A case study of a minibinder against a PPC domain-containing protein

The target was a PPC domain-containing protein from a Marinimicrobia bacterium.

Target sequence: MQYLKDKENYLLYVEKDEKVMSSLTKFCKAKNIKNGKLSGIGAVKNTELGAYDIVKKRYLKKRISNVHELVSFEGNVTLNNEQPFLHAHVVLSDHDMHTYGGHLFETTIAAVGEFFLRKVEGDAYRKLDDDIGLPCICLENNFKIK

Starting binder sequence: VMLSYQTISLAAWDVFQAVDDEDAQQRASDELQDVYYENLRNPEIGSDDEGRVLYRGRYLSAEELAEELLRQ

In silico complex, binder last:
């Protein structure tokens, strides 16, 4: 994986056959990035997607072995159990331009992976919410809208 | 310490990908989720201090659990 840093911004290149979620998580650990936003595009293979069933409190999961366009990768990094933790959703496109997506567990770069990371200063963390069944972000401040 | 399902799934990834059988990967990945959420219902015994997951009377790492599920 290659990178360029400018202040709090990172341009990242995830190389062919590298795993996206693993590589980006290791990068955040190595650079002590606790909070941030990630976005990206590329071409991927061996993808696992999920859609969370809020009633059953479990993922409906699908594995996709063939190459797809990574049309959109949108994610964030927060702390979970004091470690950088990536949460990302993607949109994929097949060779007929049919699009679908969901929660990303992992994918592998098939050609190129081009990502942008904006570091946010902070130590915002996640805590397991028993009612939802997912690690939910905990923030320090509240804003009353109504 | 109960780790998130995302963390457990990510740790199990390389073990599942080593098997050249998509149906076995899918089945083992689904079973991993079943084991995780069963333990989430009993969080005081469902994991140990190292974040290992209880499976059939043993505390296993995500990688060890993935290997066990592939043997099934």
């Amino acid at each position: 994986m290659q990178y360029l840093k400018d202040k709090e911004n990172y341009l990242l290149y995830v190389e062919k056959d590298e795993k996206v979620m693993s590589s980006l998580t290791k990068f955040c650990k190595a650079k002590n990035i606790k909070n941030g936003k990630l976005s990206g595009i590329g071409a991927v293979k061996n993808t696992e997607l999920g859609a969370y069933d809020i009633v059953k409190k479990r993922y409906l999961k699908k594995r996709i072995s063939n190459v797809h366009e990574l049309v959109s990768f949108e994610g964030n990094v927060t702390l979970n159990n004091e470690q950088p933790f990536l949460h990302a959703h993607v949109v994929l496109s097949d060779h007929d331009m049919h699009t679908y997506g969901g929660h990303l567990f992992e994918t592998t770069i098939a050609a190129v992976g081009e990502f942008f990371l904006r570091k946010v200063e902070g130590d915002a963390y996640r805590k397991l919410d028993d009612d939802i069944g997912l690690p939910c972000i905990c923030l320090e401040n509240n804003f009353k809208i109504k | 310490v109960m780790l998130s399902y995302q963390t457990i799934s990510l740790a199990a990834w390389d073990v599942f990908q080593a098997v050249d059988d998509e149906d076995a990967q899918q089945r083992a990945s689904d079973e991993l989720q079943d084991v995780y959420y069963e333990n989430l219902r009993n969080p005081e015994i469902g994991s140990d201090d190292e974040g290992r997951v209880l499976y059939r009377g043993r505390y296993l790492s995500a990688e060890e659990l993935a290997e066990e599920l592939l043997r099934q």

The structures and binding effects described here, however plausible, were computed rather than measured.

The first step, Q6I, replaced a glutamine in the binder's first helix with a branched hydrocarbon. The starting design, which served as the template, could not be placed reliably on the target, so Q6 had no assignable partners. Predicted binding after the swap was worse than the template's. The variant's position was also uncertain, but losing an amide that can donate and accept hydrogen bonds may have mattered.

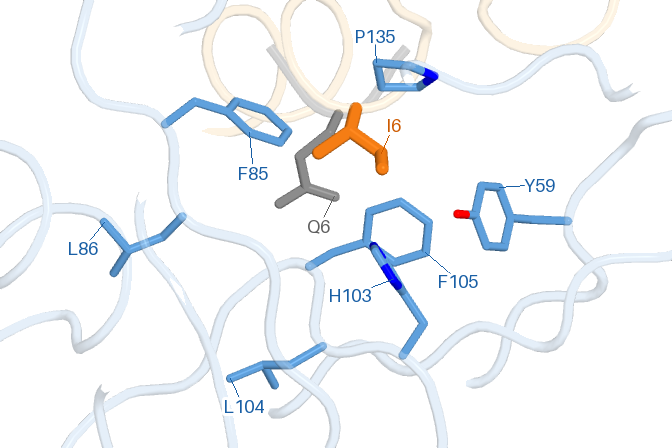
The binder's Q6I swap, old side chain in gray and new in orange, with target residues including F85, H103 and F105 in blue. Dashes in these pictures mark polar contacts in a single prediction; only those that persist from model to model count as bonds in the text.

The next step, Q33L, exchanged a second-helix glutamine of unknown contacts for leucine. The computed verdict was weakened binding. No dependable arrangement emerged to show what the polar group had contributed.

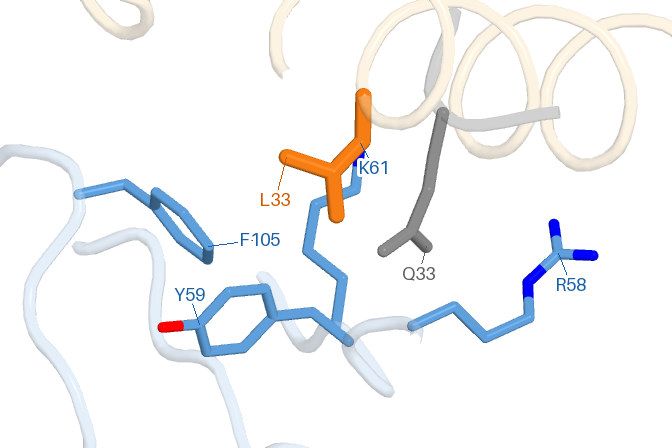
Binder swap Q33L with target R58, Y59, K61 and F105.

D14W put a bulky aromatic ring in place of a small first-helix acid with no established partner. The swap was estimated to diminish binding. The complex remained ill defined, so either the lost charge or the added bulk could have been responsible.

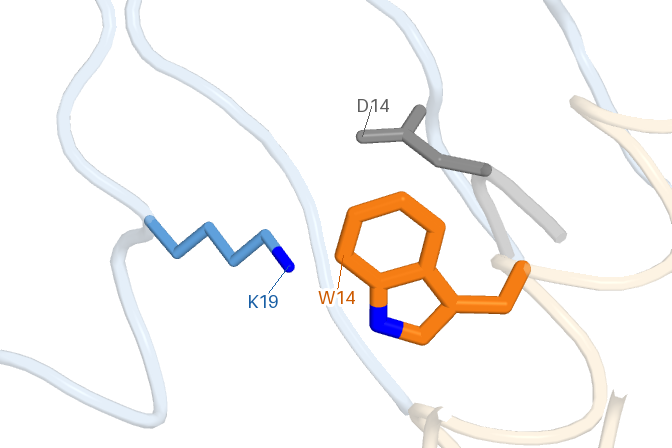
Binder swap D14W and target K19, with the old binder overlaid on the new pose.

Q26E, Y37H and L40V together altered three second-helix residues whose contacts were unresolved, adding an acid and shrinking two side chains. This variant was predicted to engage the target about as strongly as the template did, and was not kept. It had no settled position either, and the swaps might have been individually neutral or have offset one another.

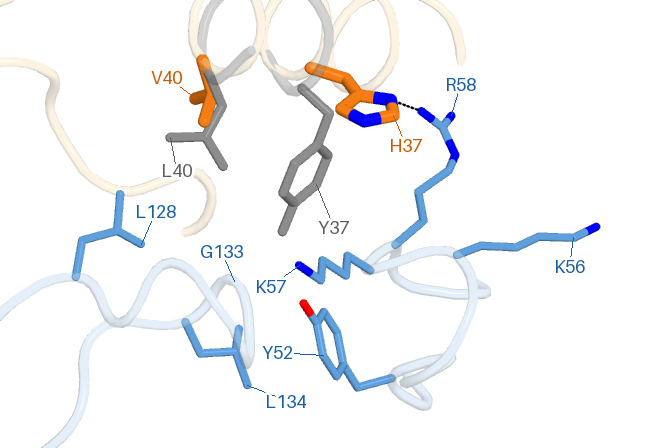
Binder swaps Y37H and L40V with target residues including Y52, R58 and L128.

S4L replaced a serine, also without assigned partners, in the loop before the binder's first helix. Its modelled affinity stayed roughly level with the template's. The larger, nonpolar side chain did not secure a definite placement, and serine was retained.

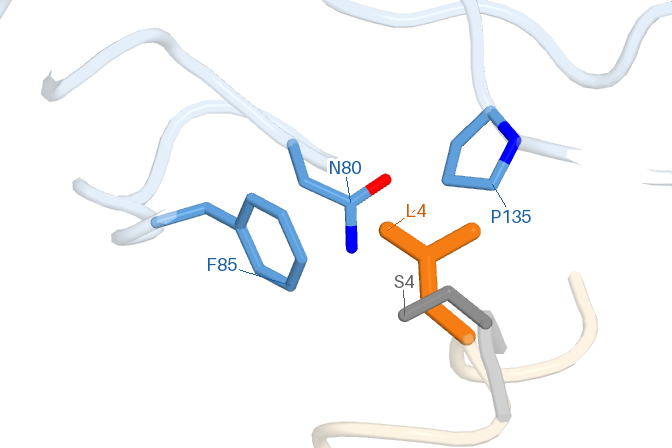
Binder swap S4L with target N80, F85 and P135.

D14N returned to the first-helix aspartate, its partners still unknown, and removed the charge while preserving the size. With asparagine in place, the binder underperformed the template in the prediction. No contacts could be trusted, but since both tryptophan and this close mimic fell short, the negative charge was the likely asset.

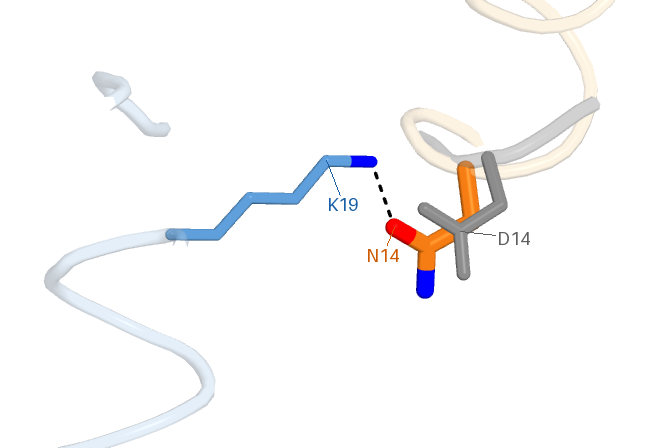
Binder swap D14N with target K19.

S4V tried a compact, branched side chain at the loop serine, whose surroundings remained undefined. Computed binding was on par with the template's, and the swap was dropped. The binder again lacked a clear position, and nonpolar surface here appeared to offer little.

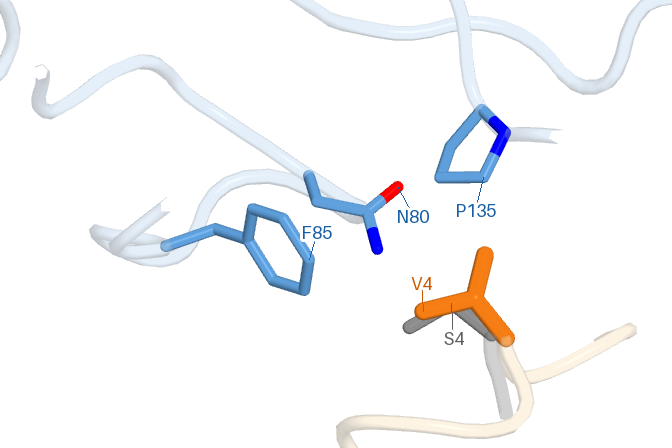
Binder swap S4V with target N80, F85 and P135.

The following step combined Q17S in the first helix with S29L and Y37G in the second, none at a residue with known contacts. The prediction called for weaker binding than the template's. No reliable structure explained it. Glycine both removes the aromatic ring and tends to loosen helices, but the two altered polar residues could equally have contributed.

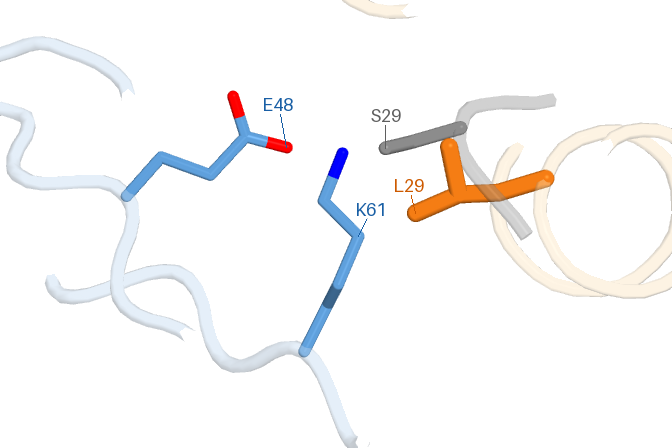
Binder swap S29L with target E48 and K61.

Q6L in the first helix was then joined with Q26R and Y37F in the second, again with the original contacts undetermined. Together they were estimated to reduce binding. The variant could not be positioned with confidence. The result echoed the earlier hydrocarbon at position 6, though the added positive charge and missing tyrosine hydroxyl prevented singling out one swap.

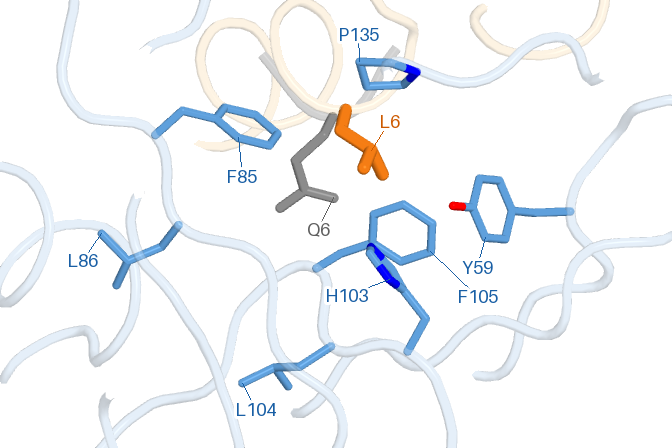
Binder swap Q6L with target residues including F85, L86, H103 and F105.

L3Y introduced an aromatic ring at a leucine of unknown contacts in the binder's opening loop. The variant was expected to engage the target about as well as the template, and was set aside. Y3 only grazed target N81, probably too little contact to matter.

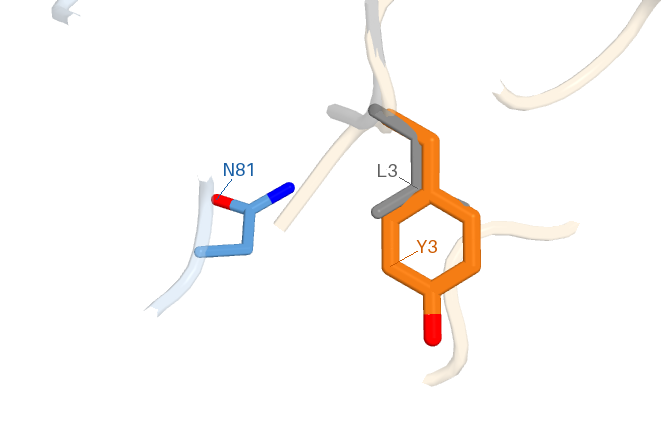
Binder swap L3Y with target N81.

Q6Y gave the first-helix glutamine position, still without defined partners, a large ring bearing a hydroxyl. Predicted affinity sank below the template's. The placement stayed doubtful, but the swaps tried here suggested that neither hydrocarbon nor aromatic bulk could stand in for a slender, flexible amide.

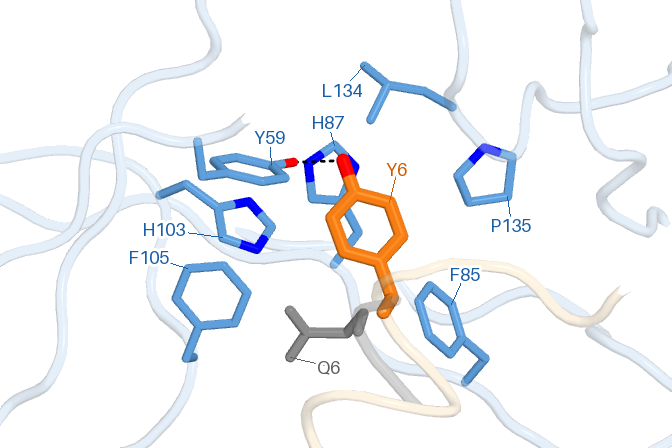
Binder swap Q6Y with target residues including Y59, F85, H103 and F105.

S4R placed a long, positively charged side chain at the loop serine, whose contacts were still unresolved. With it, the binder fell behind the template in modelled binding. There was no credible interface to inspect. Because leucine and valine had been tolerated, arginine's charge or reach was a possible cause.

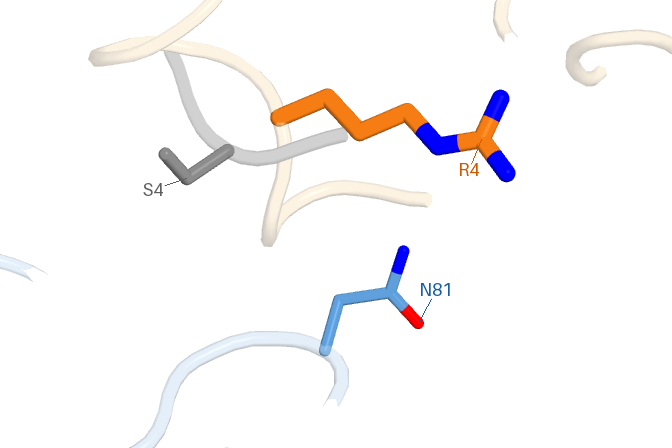
Binder swap S4R and target N81, with the old binder overlaid on the new pose.

T7E replaced a first-helix threonine, likewise without assigned partners, with a longer, acidic residue. Predicted binding was better than the template's, and this variant became the new template. The binder now had a defined position, with E7 hydrogen bonding to target N80 and resting against F85. Glutamate probably supplied both the reach for the polar contact and methylene groups for the ring, and it also suits a helix better than threonine.

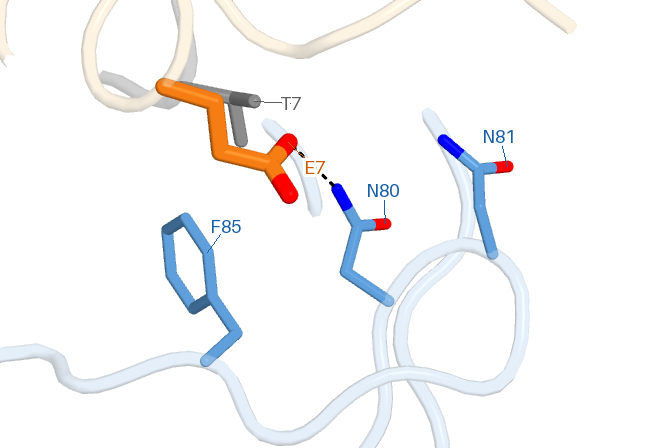
Binder swap T7E with target N80, N81 and F85.

On this template, L3V shortened the loop leucine that merely brushed target N81. The computed verdict was essentially unchanged binding, and leucine stayed. V3 made the same glancing contact, while binder V1 lost its packing against N81, suggesting that these contacts contributed little.

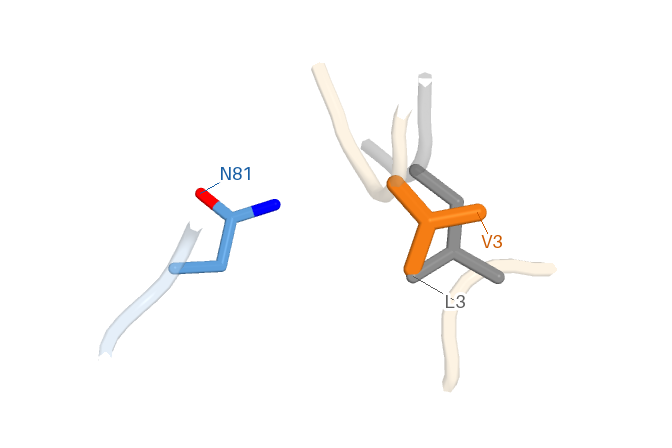
Binder swap L3V with target N81.

E7P substituted proline for the first-helix glutamate that bonded to target N80 and lay against F85. The swap was estimated to diminish binding severely. The binder no longer had a dependable position. Proline removed the carboxylate and, lacking a backbone amide hydrogen, may also have disturbed the helix.

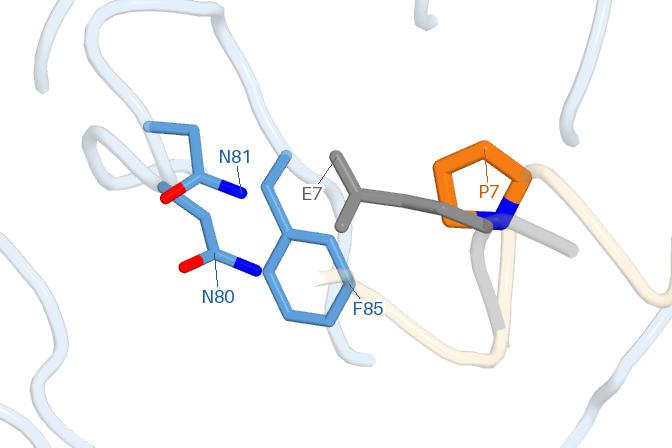
Binder swap E7P with target N80, N81 and F85.

Y5V cut back a first-helix tyrosine that nestled against target Y59, K61 and F105 and hydrogen bonded to K61. The variant was predicted to engage the target less strongly than the template did. V5 made no consistent contact, and the binder shifted. Its Q6 lost a hydrogen bond to target H103 and packing against F105, and its V1 left N81. Binder M2, S4 and E7 instead met target K29, Q83 and T25, respectively. The tyrosine seemed to have anchored the orientation, and the new contacts apparently did not make up for it.

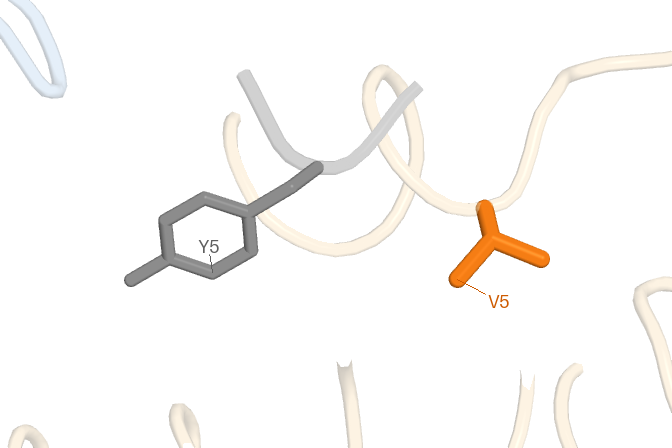
Binder swap Y5V, with the old binder overlaid on the new pose and no target residue close enough to draw.

E22I exchanged a second-helix glutamate, hydrogen bonded to target S65, for a nonpolar residue. Modelled affinity rose above the template's, and the swap was carried forward with T7E. I22 lay against target R63, I64 and S65. Nearby, binder Q25 gained a hydrogen bond to target R63, and binder Q26 one to the backbone of target K61. Close packing along this strand, with the neighboring bonds, probably outweighed the lost polar contact.

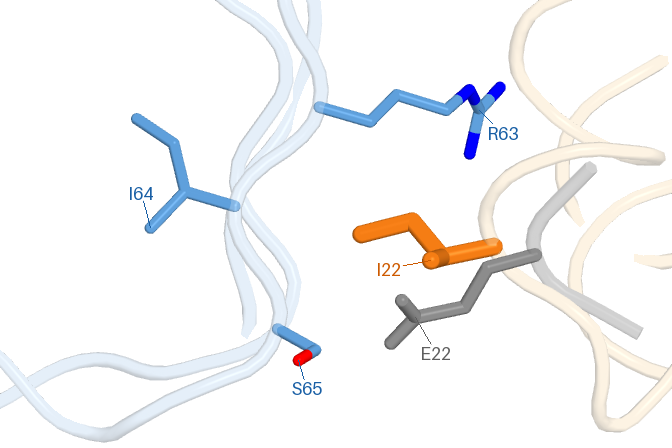
Binder swap E22I with target R63, I64 and S65.

S9E, E31A and R56D were made together. Binder S9, in the first helix, only skimmed target E48 and F105, while binder E31 in the second helix and R56 in a loop had no persistent target contact. With these swaps in place, the binder outperformed the template in the prediction, and all were kept. E9 formed salt bridges with target K61 and R63 and leaned on F105, although it also approached the like-charged E48. Binder D30 gained a salt bridge to K61, whereas binder Q25 lost its hydrogen bond to R63 and binder Q33 its packing against K61. The new charge pairs offered a plausible explanation, but S9E was never tested alone. A31 and D56 stayed out of steady contact, yet could have acted through helix stability or overall charge.

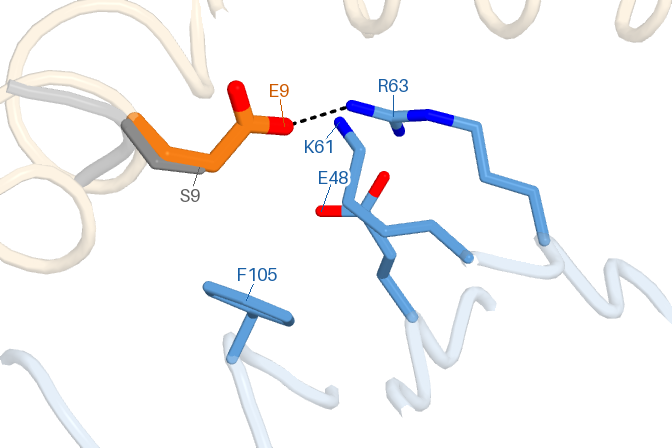
Binder swap S9E with target E48, K61, R63 and F105.

The best design overall thus carried T7E, S9E, E22I, E31A and R56D. Its predicted binding was far better than that of the starting design, and its interface was modelled with confidence.

Final binder sequence: VMLSYQEIELAAWDVFQAVDDIDAQQRASDALQDVYYENLRNPEIGSDDEGRVLYDGRYLSAEELAEELLRQ

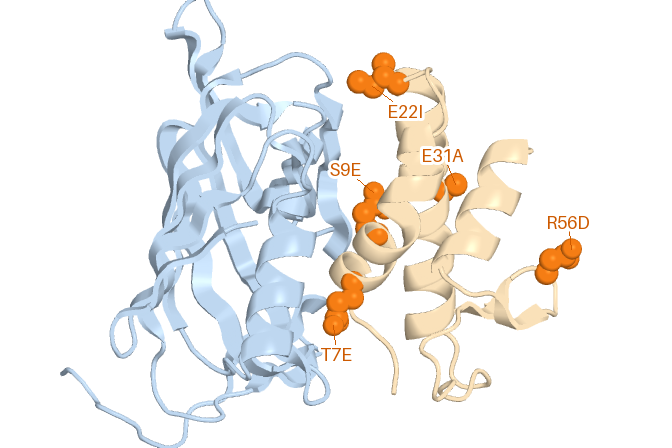
The whole final complex, with the target in pale blue, the binder in pale orange and side chains that differ from the start as orange spheres.

Taken together, the predictions favored a first helix that combined packing with hydrogen bonding around the target's aromatic residues. On the binder, this meant tyrosine at position 5 against target Y59, K61 and F105, and glutamate at 7 for target N80 and F85. It also meant glutamine at 6, which in the final model lay against target F85 and F105 while bonding to H103 and the backbone of L86.

Acidic binder residues suited the target's basic ones, with E9 pairing with target K61 and R63, D14 with K19, D30 with K61, and D34 with R58. Of these, only D14 was probed alone. In the second helix, the predictions preferred nonpolar isoleucine at 22, against target R63 and I64, and glutamine at 33, which bonded to the backbone of target Y59. Binder W13, Y37 and L40 added packing, though their separate contributions were untested.

The predictions disfavored proline at binder position 7, a small aliphatic residue at 5, arginine at 4, loss of the charge at 14, and hydrophobic replacements for the glutamines at 6 and 33. Uncharged swaps at loop positions 3 and 4 brought no predicted gain.